# Reading a nanobody interface, one change at a time

The target is a STAS/SEC14 domain-containing protein from Flavobacteriaceae.

Target sequence: MPNKIEHTVYPEYIEITMYGTILPSVEKAEALQRWSKILDLCKKENRKKVLAVSHFEGVYQIDTSFNLVENAGKLGWDHSYKLALVVEDKERFLRLMFIETAMIQYGYEMKLFDKKRAAIKWLLE

Starting nanobody, the first baseline: QVQLQESGGGLVQAGGSLRLSCAASGNTDSIYLVGWYRQAPGKERELVASIFSDGYKSYADSVKGRFTISRDNAKNTVYLQMNSLKPEDTAVYYCAAFALVATPDEDRFAYAPLYWGQGTQVTVSS

Backbone model:
Amino acid sequence: MPNKIEHTVYPEYIEITMYGTILPSVEKAEALQRWSKILDLCKKENRKKVLAVSHFEGVYQIDTSFNLVENAGKLGWDHSYKLALVVEDKERFLRLMFIETAMIQYGYEMKLFDKKRAAIKWLLE
Amino acid sequence: QVQLQESGGGLVQAGGSLRLSCAASGNTDSIYLVGWYRQAPGKERELVASIFSDGYKSYADSVKGRFTISRDNAKNTVYLQMNSLKPEDTAVYYCAAFALVATPDEDRFAYAPLYWGQGTQVTVSS
Repeated sequence: MPNKIEHTVYPEYIEITMYGTILPSVEKAEALQRWSKILDLCKKENRKKVLAVSHFEGVYQIDTSFNLVENAGKLGWDHSYKLALVVEDKERFLRLMFIETAMIQYGYEMKLFDKKRAAIKWLLE
Repeated sequence: QVQLQESGGGLVQAGGSLRLSCAASGNTDSIYLVGWYRQAPGKERELVASIFSDGYKSYADSVKGRFTISRDNAKNTVYLQMNSLKPEDTAVYYCAAFALVATPDEDRFAYAPLYWGQGTQVTVSS
């Protein structure tokens, strides 16, 4: 399945749904490009509350995930953004848990969820 | 609770080697990911290497081919073997552990508290 981003704008937040398959040879570059595109959408729609729903097949290498966290500021993710990331697959969720803690370590507001309803509730608190 | 103690830092000439150790105690069965971070003066802390409980390993590009992370489960200790050291590797090295804790929050599977060691200085002279 080719990589794809869909978005829906709500009054208080933007919903981003991500599809694709992890390709190890290019995954760092793809991840940076995709999140840069997500941030461009957030700016265009003037939304700082972001609901990201991931339907990617496979799991990023852990260094790709840390690379994204370390480069978040360079991509334009400032501390005014609030991110709820939904990963419904248990194995992928557990593999990605560290991202929440790492993002908080860098001063960002982020939380990982396994259900979209809970993510929206937290995002709108 | 998890406690971490780093050791093995010191002064070494460029091209030399050091092996850092991160000994874990407390609720070590909950640890699912250990990372080595470093912080040079005036710079942000950066991830250097990490290892999952299943043995999966990851490295920063700046250290690939020179550093090796490994684990001895019997000793609850994670190692960072640092070869071909360069002056730019000079930093305080921190070990960090992510524990996997089942959440009382019914809306998600778990959370991952982070524990830090005190750090060990590595100085690489030219």

Residues are numbered sequentially along each chain. Every structure here, and every gain, loss or tie, is a computational estimate rather than a measurement.

## The second loop, facing Arg95 and Ile62

The first round makes the change D54L. Binder Asp54, in CDR2, forms a salt bridge with target Arg95, which sits on a helix. What happens when the acid becomes a greasy leucine of similar size?

Prediction: D54L is expected to reduce affinity, so the baseline stays. The model does not settle on a trustworthy placement for Leu54. The likely reason is charge: leucine cannot pair with Arg95.

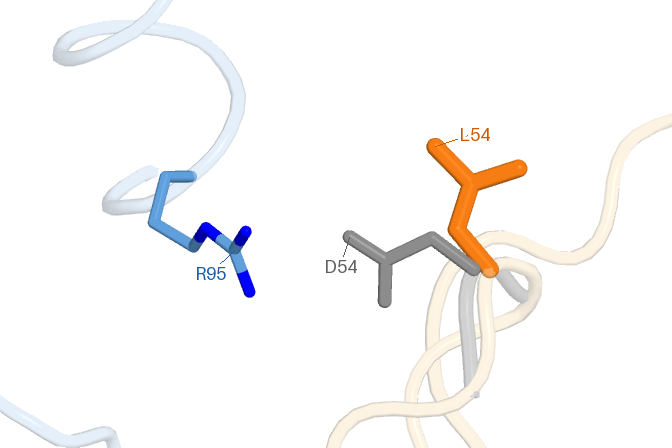
D54L laid onto the earlier design's pose, with the old side chain in gray, the new one in orange and target Arg95 in blue. In every panel, a dashed line is a polar contact in that particular model; a bond that most other predictions lack is treated as absent in the text.

The next round joins three changes: S50M in CDR2, and A110Q and L114Q in CDR3. Binder Ser50 lightly touches target Ile62 and Phe66, Ala110 brushes Phe93, Leu94 and Met97, and Leu114 packs against Thr101. Can this surface take longer side chains, two of them polar?

Prediction: the trio is disfavored by the calculation, and the baseline is unchanged. No new contacts can be read with confidence. Added bulk, or polar groups against greasy residues, may be to blame, but the round cannot say which change matters.

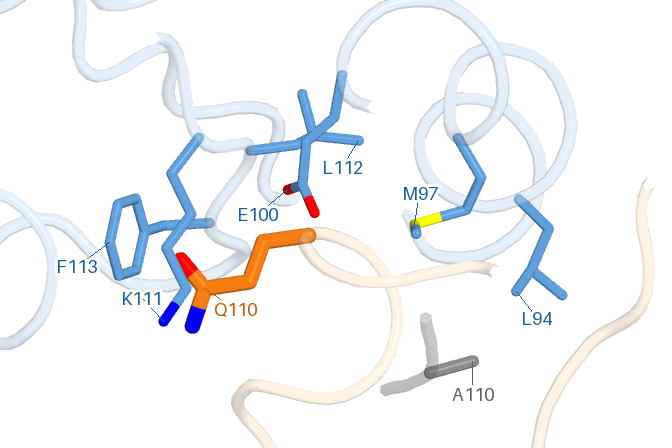
A110Q laid onto the earlier design's pose, near target Leu94, Met97, Glu100, Lys111, Leu112 and Phe113.

Now S58D, also in CDR2. Binder Ser58 packs against target Ile62 and Asp63. Does an acid belong beside Asp63?

Prediction: the calculation sees no real difference, and the baseline is kept. Asp58 packs on Gln61 and Ile62, and its side chain hydrogen-bonds to the backbone of Ile62 and Asp63. Elsewhere, binder Leu47 gains contact with Ile62, while Phe109 loses its backbone hydrogen bond to Asp114. The new bonds may be offset by that loss and by placing one acid near another.

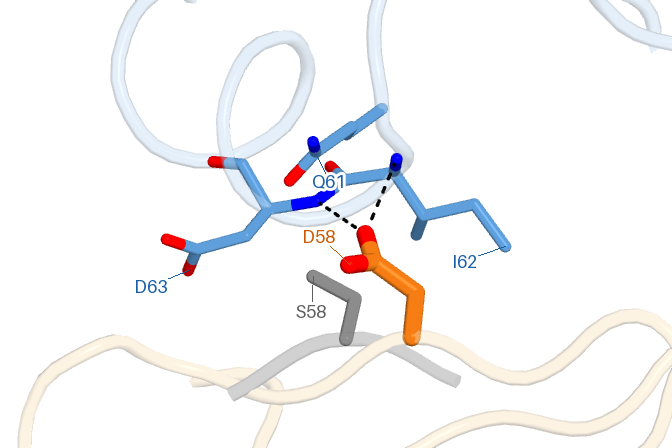
S58D beside target Gln61, Ile62 and Asp63.

## The third loop, from Phe93 to Thr101

F109P is a change in CDR3. Binder Phe109 packs against target Lys90, Phe93 and Asp114, and its backbone hydrogen-bonds to Asp114. Is a large aromatic ring needed here, or will compact proline serve?

Prediction: F109P is expected to enhance affinity and becomes the new baseline. Pro109 still packs on Phe93 and Asp114, but the contact with Lys90 and the backbone hydrogen bond are gone. The contacts alone do not explain the gain; they suggest only that the full ring is dispensable.

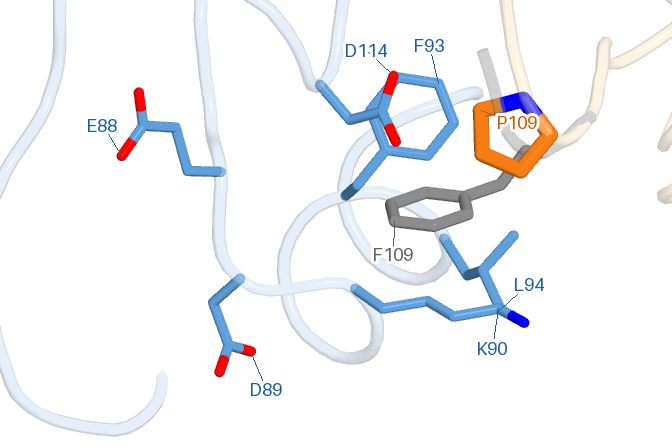
F109P near target Glu88, Asp89, Lys90, Phe93, Leu94 and Asp114.

The following round changes P113I, further along CDR3. Binder Pro113 has no steady contact with the target. Can a residue that touches nothing still matter?

Prediction: the change is favored by the calculation, and Ile113 joins the baseline. It makes no steady target contact either, so the interface offers no explanation. An effect within the loop itself is possible, but unproven.

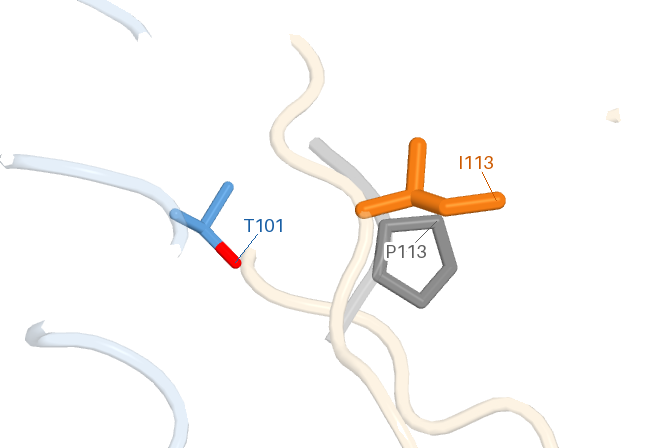
P113I, with target Thr101 the nearest residue drawn.

Next door, L114P replaces a leucine that packs against target Thr101 and Gln105. Does proline suit this position too?

Prediction: L114P is expected to reduce affinity sharply, and the baseline stands. No reliable placement emerges for Pro114. Proline is smaller than leucine and probably fills the space by Thr101 and Gln105 less well.

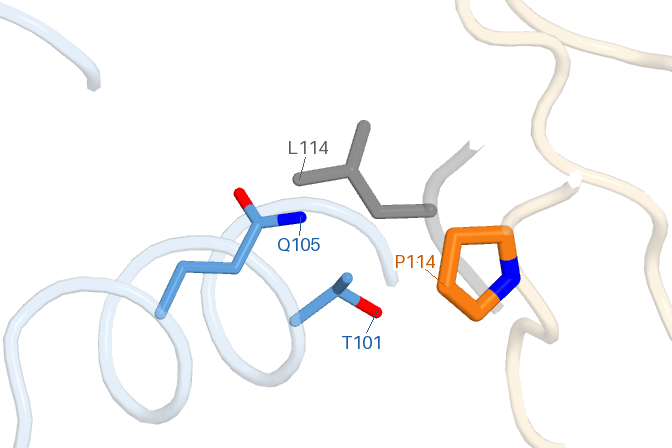
L114P near target Thr101 and Gln105.

## The first loop's edge and the charged end of the third

D29S removes a negative charge from CDR1. Binder Asp29 has no steady target contact. Would the complex notice?

Prediction: affinity is expected to hold level, and the baseline keeps Asp29. Ser29 has no steady contact either, which fits a position outside the working interface.

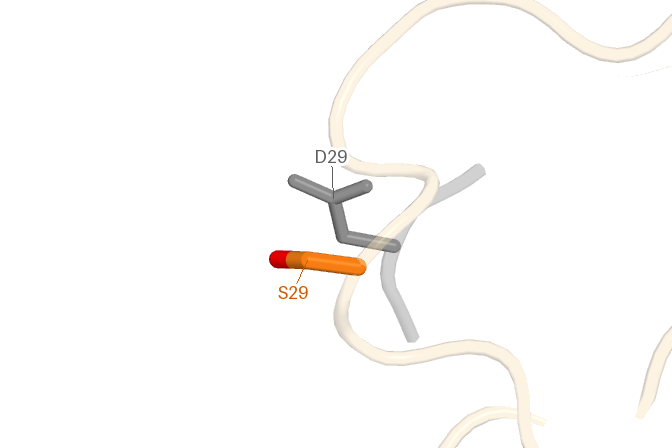
D29S, with no target residue close enough to be drawn.

Two CDR3 changes arrive together: D107L and A112S. Binder Asp107 packs against target Ala118 and forms a salt bridge with Lys121. Ala112 packs on Met97, and its backbone hydrogen-bonds to Thr101. How much rides on this acid and this tiny side chain?

Prediction: the pair is strongly disfavored by the calculation, and neither change is kept. The model gives no dependable view of the new contacts. Losing the charge partner for Lys121 is a plausible cause, though the serine may contribute.

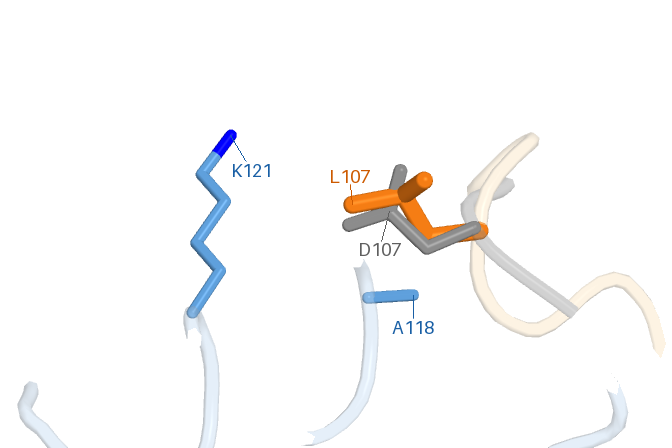
D107L near target Ala118 and Lys121.

Another round combines S50K in CDR2 with L100I and R108N in CDR3. Binder Ser50 lightly touches target Ile62, and Leu100 packs on Leu94 and Met97. Arg108 packs on Phe93 and Lys111, forms a salt bridge with Glu100, and hydrogen-bonds through its side chain to the backbone of Leu112, despite lying near the like-charged Lys111. Can the interface absorb all three?

Prediction: a large drop in affinity is expected, so the baseline does not move. Again, the new contacts cannot be trusted. Asparagine has no charge to offer Glu100, a likely part of the loss, but the three effects cannot be separated.

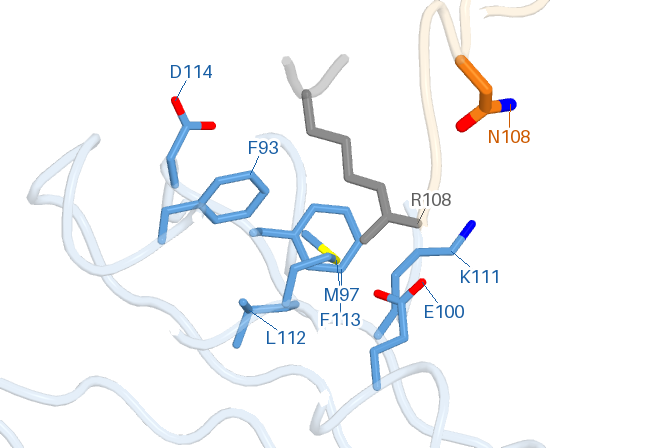
R108N laid onto the earlier design's pose, near target Phe93, Met97, Glu100, Lys111, Leu112, Phe113 and Asp114.

## Around Ile62, Asp63 and target Phe98

S58D returns, now on a baseline carrying Pro109 and Ile113. Here binder Ser58 packs on target Asp63. Does the new background alter the answer?

Prediction: the two designs come out about equal, and Ser58 remains in the baseline. Asp58 again packs on Gln61 and Ile62 and hydrogen-bonds to the backbone of Ile62 and Asp63. Binder Leu47 gains contact with Ile62 and Asp63, while Tyr56 loses its contact with Ile62. Gains and losses plausibly cancel.

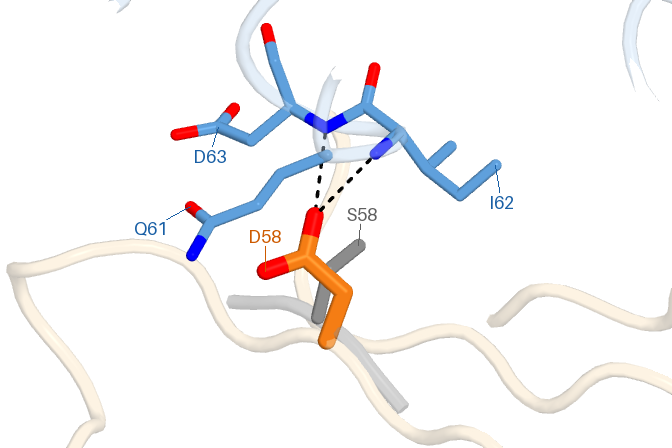
S58D on the later baseline, beside target Gln61, Ile62 and Asp63.

F98Y adds a hydroxyl to an aromatic ring in CDR3. Binder Phe98 packs against target Phe98, which shares its number, and Thr101. Does the extra polar group help?

Prediction: F98Y is treated as neutral, and the baseline retains Phe98. Tyr98 keeps both contacts, as expected when the ring is preserved. Around it, binder Leu47 gains Ile62, while Phe52 and Tyr56 lose it and Ser58 loses Asp63.

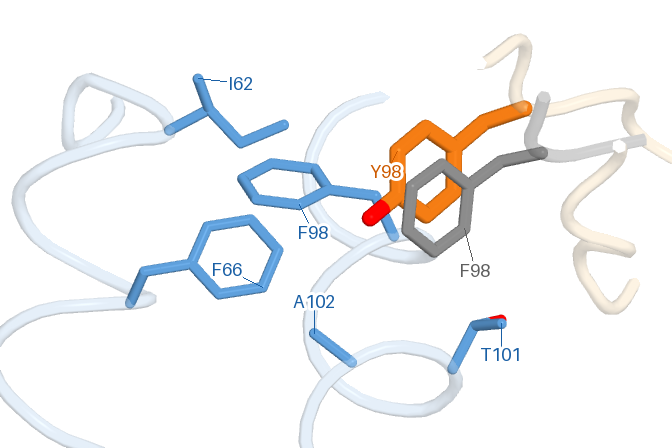
F98Y near target Ile62, Phe66, Phe98, Thr101 and Ala102.

A paired round sets Y56V in CDR2 beside A102P in CDR3. Binder Tyr56 packs on target Ile62; Ala102 has no steady target contact. Is losing an aromatic ring a price or a relief?

Prediction: the pair is expected to enhance affinity, and both changes enter the baseline. Val56 only grazes Arg95, and Pro102 still lacks a steady contact. The contacts do not account for the gain, nor can it be assigned to either change.

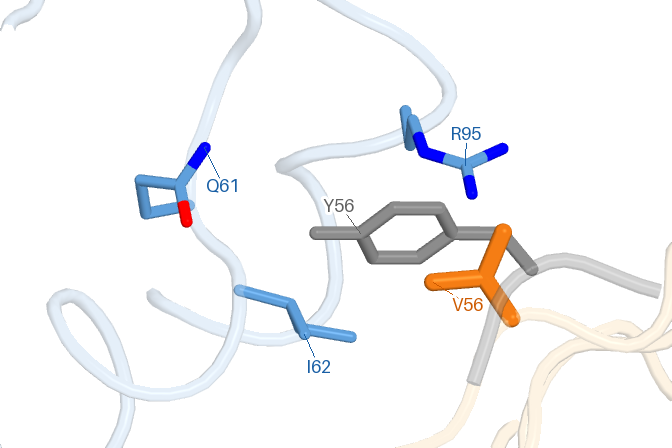
Y56V near target Gln61, Ile62 and Arg95.

V56W then tests the same CDR2 position with the bulkiest side chain of all. Binder Val56 grazes target Arg95. Would a broad aromatic surface grip it better?

Prediction: V56W is expected to reduce affinity greatly, and Val56 stays. Trp56 does pack on Arg95, but binder Tyr32 loses that residue and Leu33 loses Phe66. Binder Tyr37 gains Phe66 and Leu47 gains Ile62, while Asp61 ends up near the like-charged Asp63. Tryptophan's size probably disturbs its neighbors more than its own contact repays.

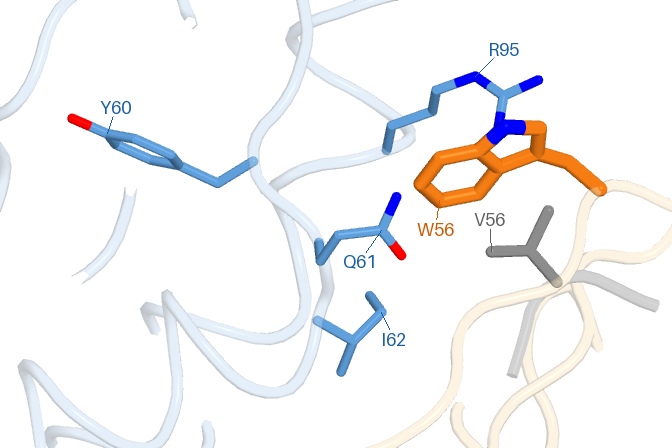
V56W near target Tyr60, Gln61, Ile62 and Arg95.

## The Met97 and Thr101 contact, and the loops around it

F98I and A112Q come as a pair in CDR3. Binder Phe98 packs on target Phe98 and Thr101. Ala112 packs on Met97, with its backbone hydrogen-bonded to Thr101. Can a ring shrink while its neighbor grows?

Prediction: the pair is heavily disfavored by the calculation, and the baseline is untouched. No firm contacts can be assigned. Loss of aromatic surface and glutamine's extra bulk are both candidates, and this round cannot divide the blame.

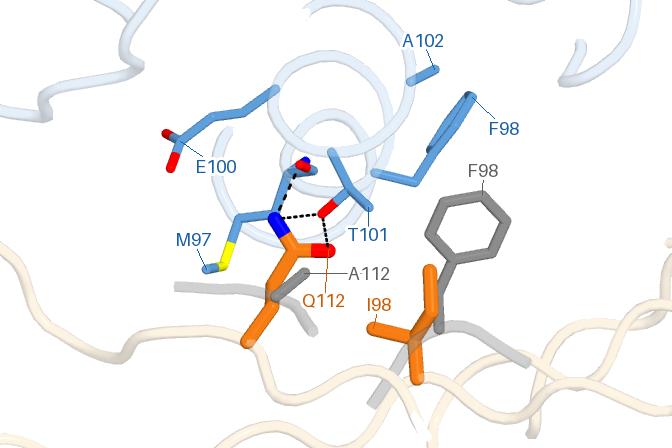
A112Q and F98I near target Met97, Phe98, Glu100, Thr101 and Ala102.

A112V examines that alanine alone. Its contacts are the same: packing on target Met97 and a backbone hydrogen bond to Thr101. Is there room for a modest greasy side chain?

Prediction: A112V is expected to reduce affinity, and Ala112 stays in the baseline. Val112 keeps the hydrogen bond and packs on both Met97 and Thr101. More contact without benefit hints at crowding, though the contacts do not show it directly.

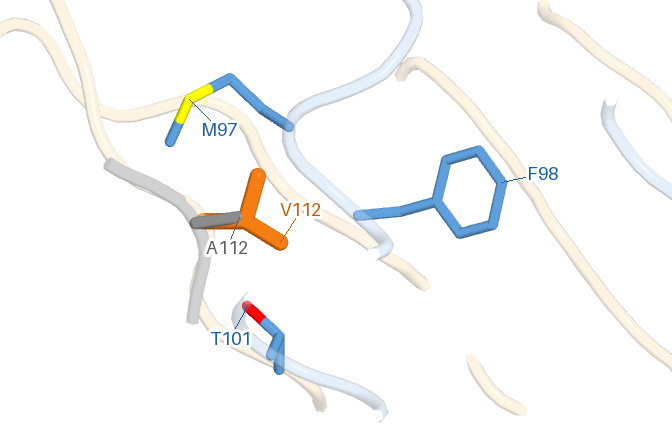
A112V near target Met97, Phe98 and Thr101.

Three changes follow: F52Y and S58G in CDR2, and R108K in CDR3. Binder Phe52 packs on target Ile62, Arg95 and Phe98, and Ser58 packs on Asp63. Arg108 packs on Phe93 and Lys111, pairs with Glu100, and hydrogen-bonds through its side chain to the backbone of Leu112. Does this more delicate reshaping pay?

Prediction: the trio is favored by the calculation and forms the new baseline. Tyr52 keeps Ile62 and Arg95, and its side chain hydrogen-bonds to Arg95's backbone. Gly58 barely meets Ile62. Lys108 preserves the salt bridge and the hydrogen bond but not the packing, and binder Glu106 gains a backbone hydrogen bond to Lys115. Tyrosine's added polar group may help, but credit belongs to the group.

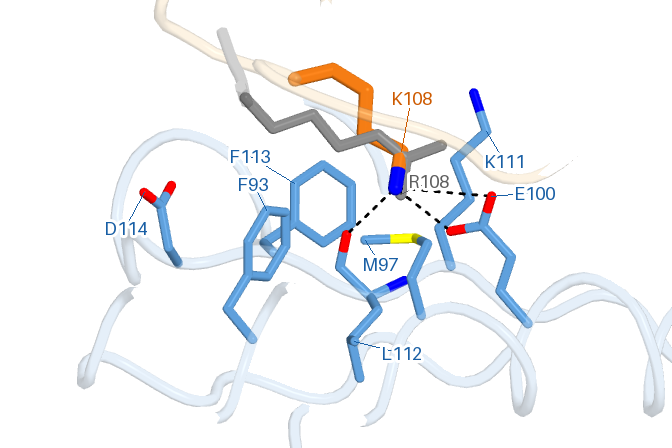
R108K near target Phe93, Met97, Glu100, Lys111, Leu112, Phe113 and Asp114.

Y32M in CDR1 is joined by Y59L in CDR2. Binder Tyr32 packs on target Arg95, and its side chain hydrogen-bonds to the backbone of Phe98. Tyr59 lightly touches Lys28 and Asp63. Can greasy, non-aromatic side chains replace both tyrosines?

Prediction: a large loss of affinity is expected, and both tyrosines remain in the baseline. Met32 still packs on Arg95 but lacks the hydrogen bond, a likely contributor. Leu59 grazes only Asp63, and binder Asp61 now sits near that like-charged residue. The two changes are not separated.

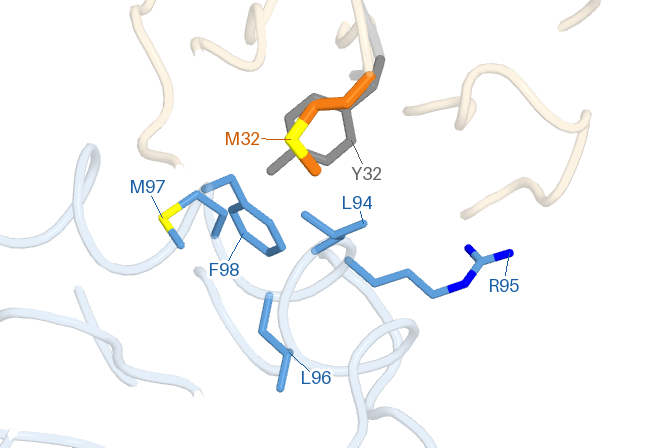
Y32M near target Leu94, Arg95, Leu96, Met97 and Phe98.

Y59N revisits the second tyrosine by itself, still lightly touching target Lys28 and Asp63. Does a smaller, polar residue do as well?

Prediction: no meaningful shift is expected, and Tyr59 is retained. Asn59 makes a backbone hydrogen bond to Asp63, which may make up for the lost ring.

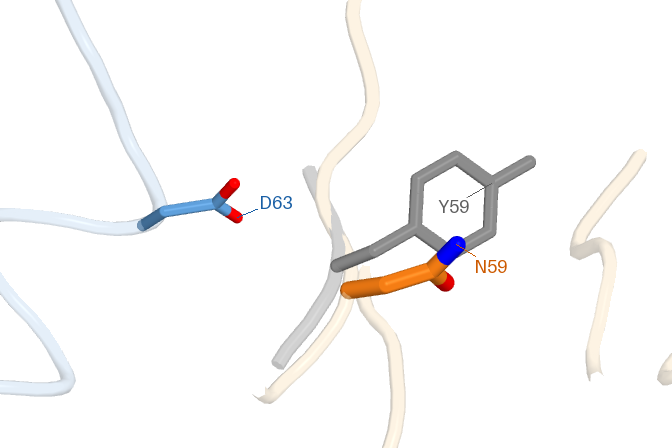
Y59N near target Asp63.

## What this target wants from a binder

The best design is the baseline formed by F52Y, S58G and R108K, on top of F109P, P113I, Y56V and A102P. It is predicted to bind far better than the starting nanobody.

Final design: QVQLQESGGGLVQAGGSLRLSCAASGNTDSIYLVGWYRQAPGKERELVASIYSDGVKGYADSVKGRFTISRDNAKNTVYLQMNSLKPEDTAVYYCAAFALVPTPDEDKPAYAILYWGQGTQVTVSS

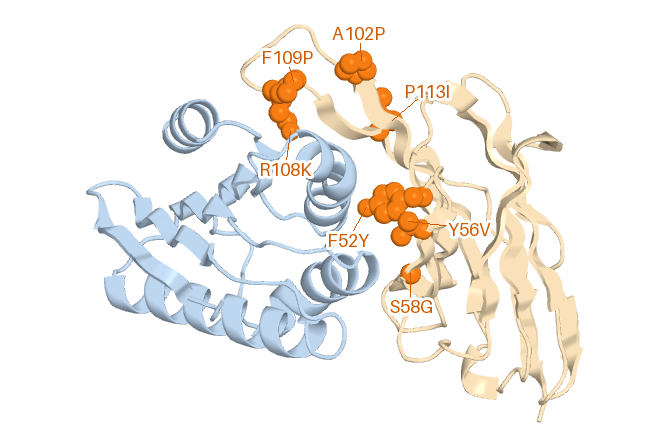
The whole final complex, with the target in pale blue, the binder in pale orange and the side chains that differ from the start as orange spheres.

The predictions favor matched charge at the rim. Position 54 wants an acid for target Arg95, the clearest case because D54L was tried alone. An acid at 107 for Lys121 and a basic residue at 108 for Glu100 look valuable too, though their losing replacements came in groups.

Within CDR3, position 98 accepts phenylalanine or tyrosine, and isoleucine is doubtful. Position 112 should stay as small as alanine: valine alone loses, and serine and glutamine sit in losing pairs. Leucine suits 114, where proline alone fails badly. Yet proline is favored at 109 and isoleucine at 113, so each position needs its own test.

In CDR2, avoid tryptophan at 56; valine serves well there. Tyrosine at 52 and a small residue at 50 are reasonable choices, though supported only by grouped changes. In CDR1, Tyr32 is worth keeping, with the same caution. Positions 29, 58 and 59 tolerate some variation, which makes them better places to adjust other properties than to seek affinity.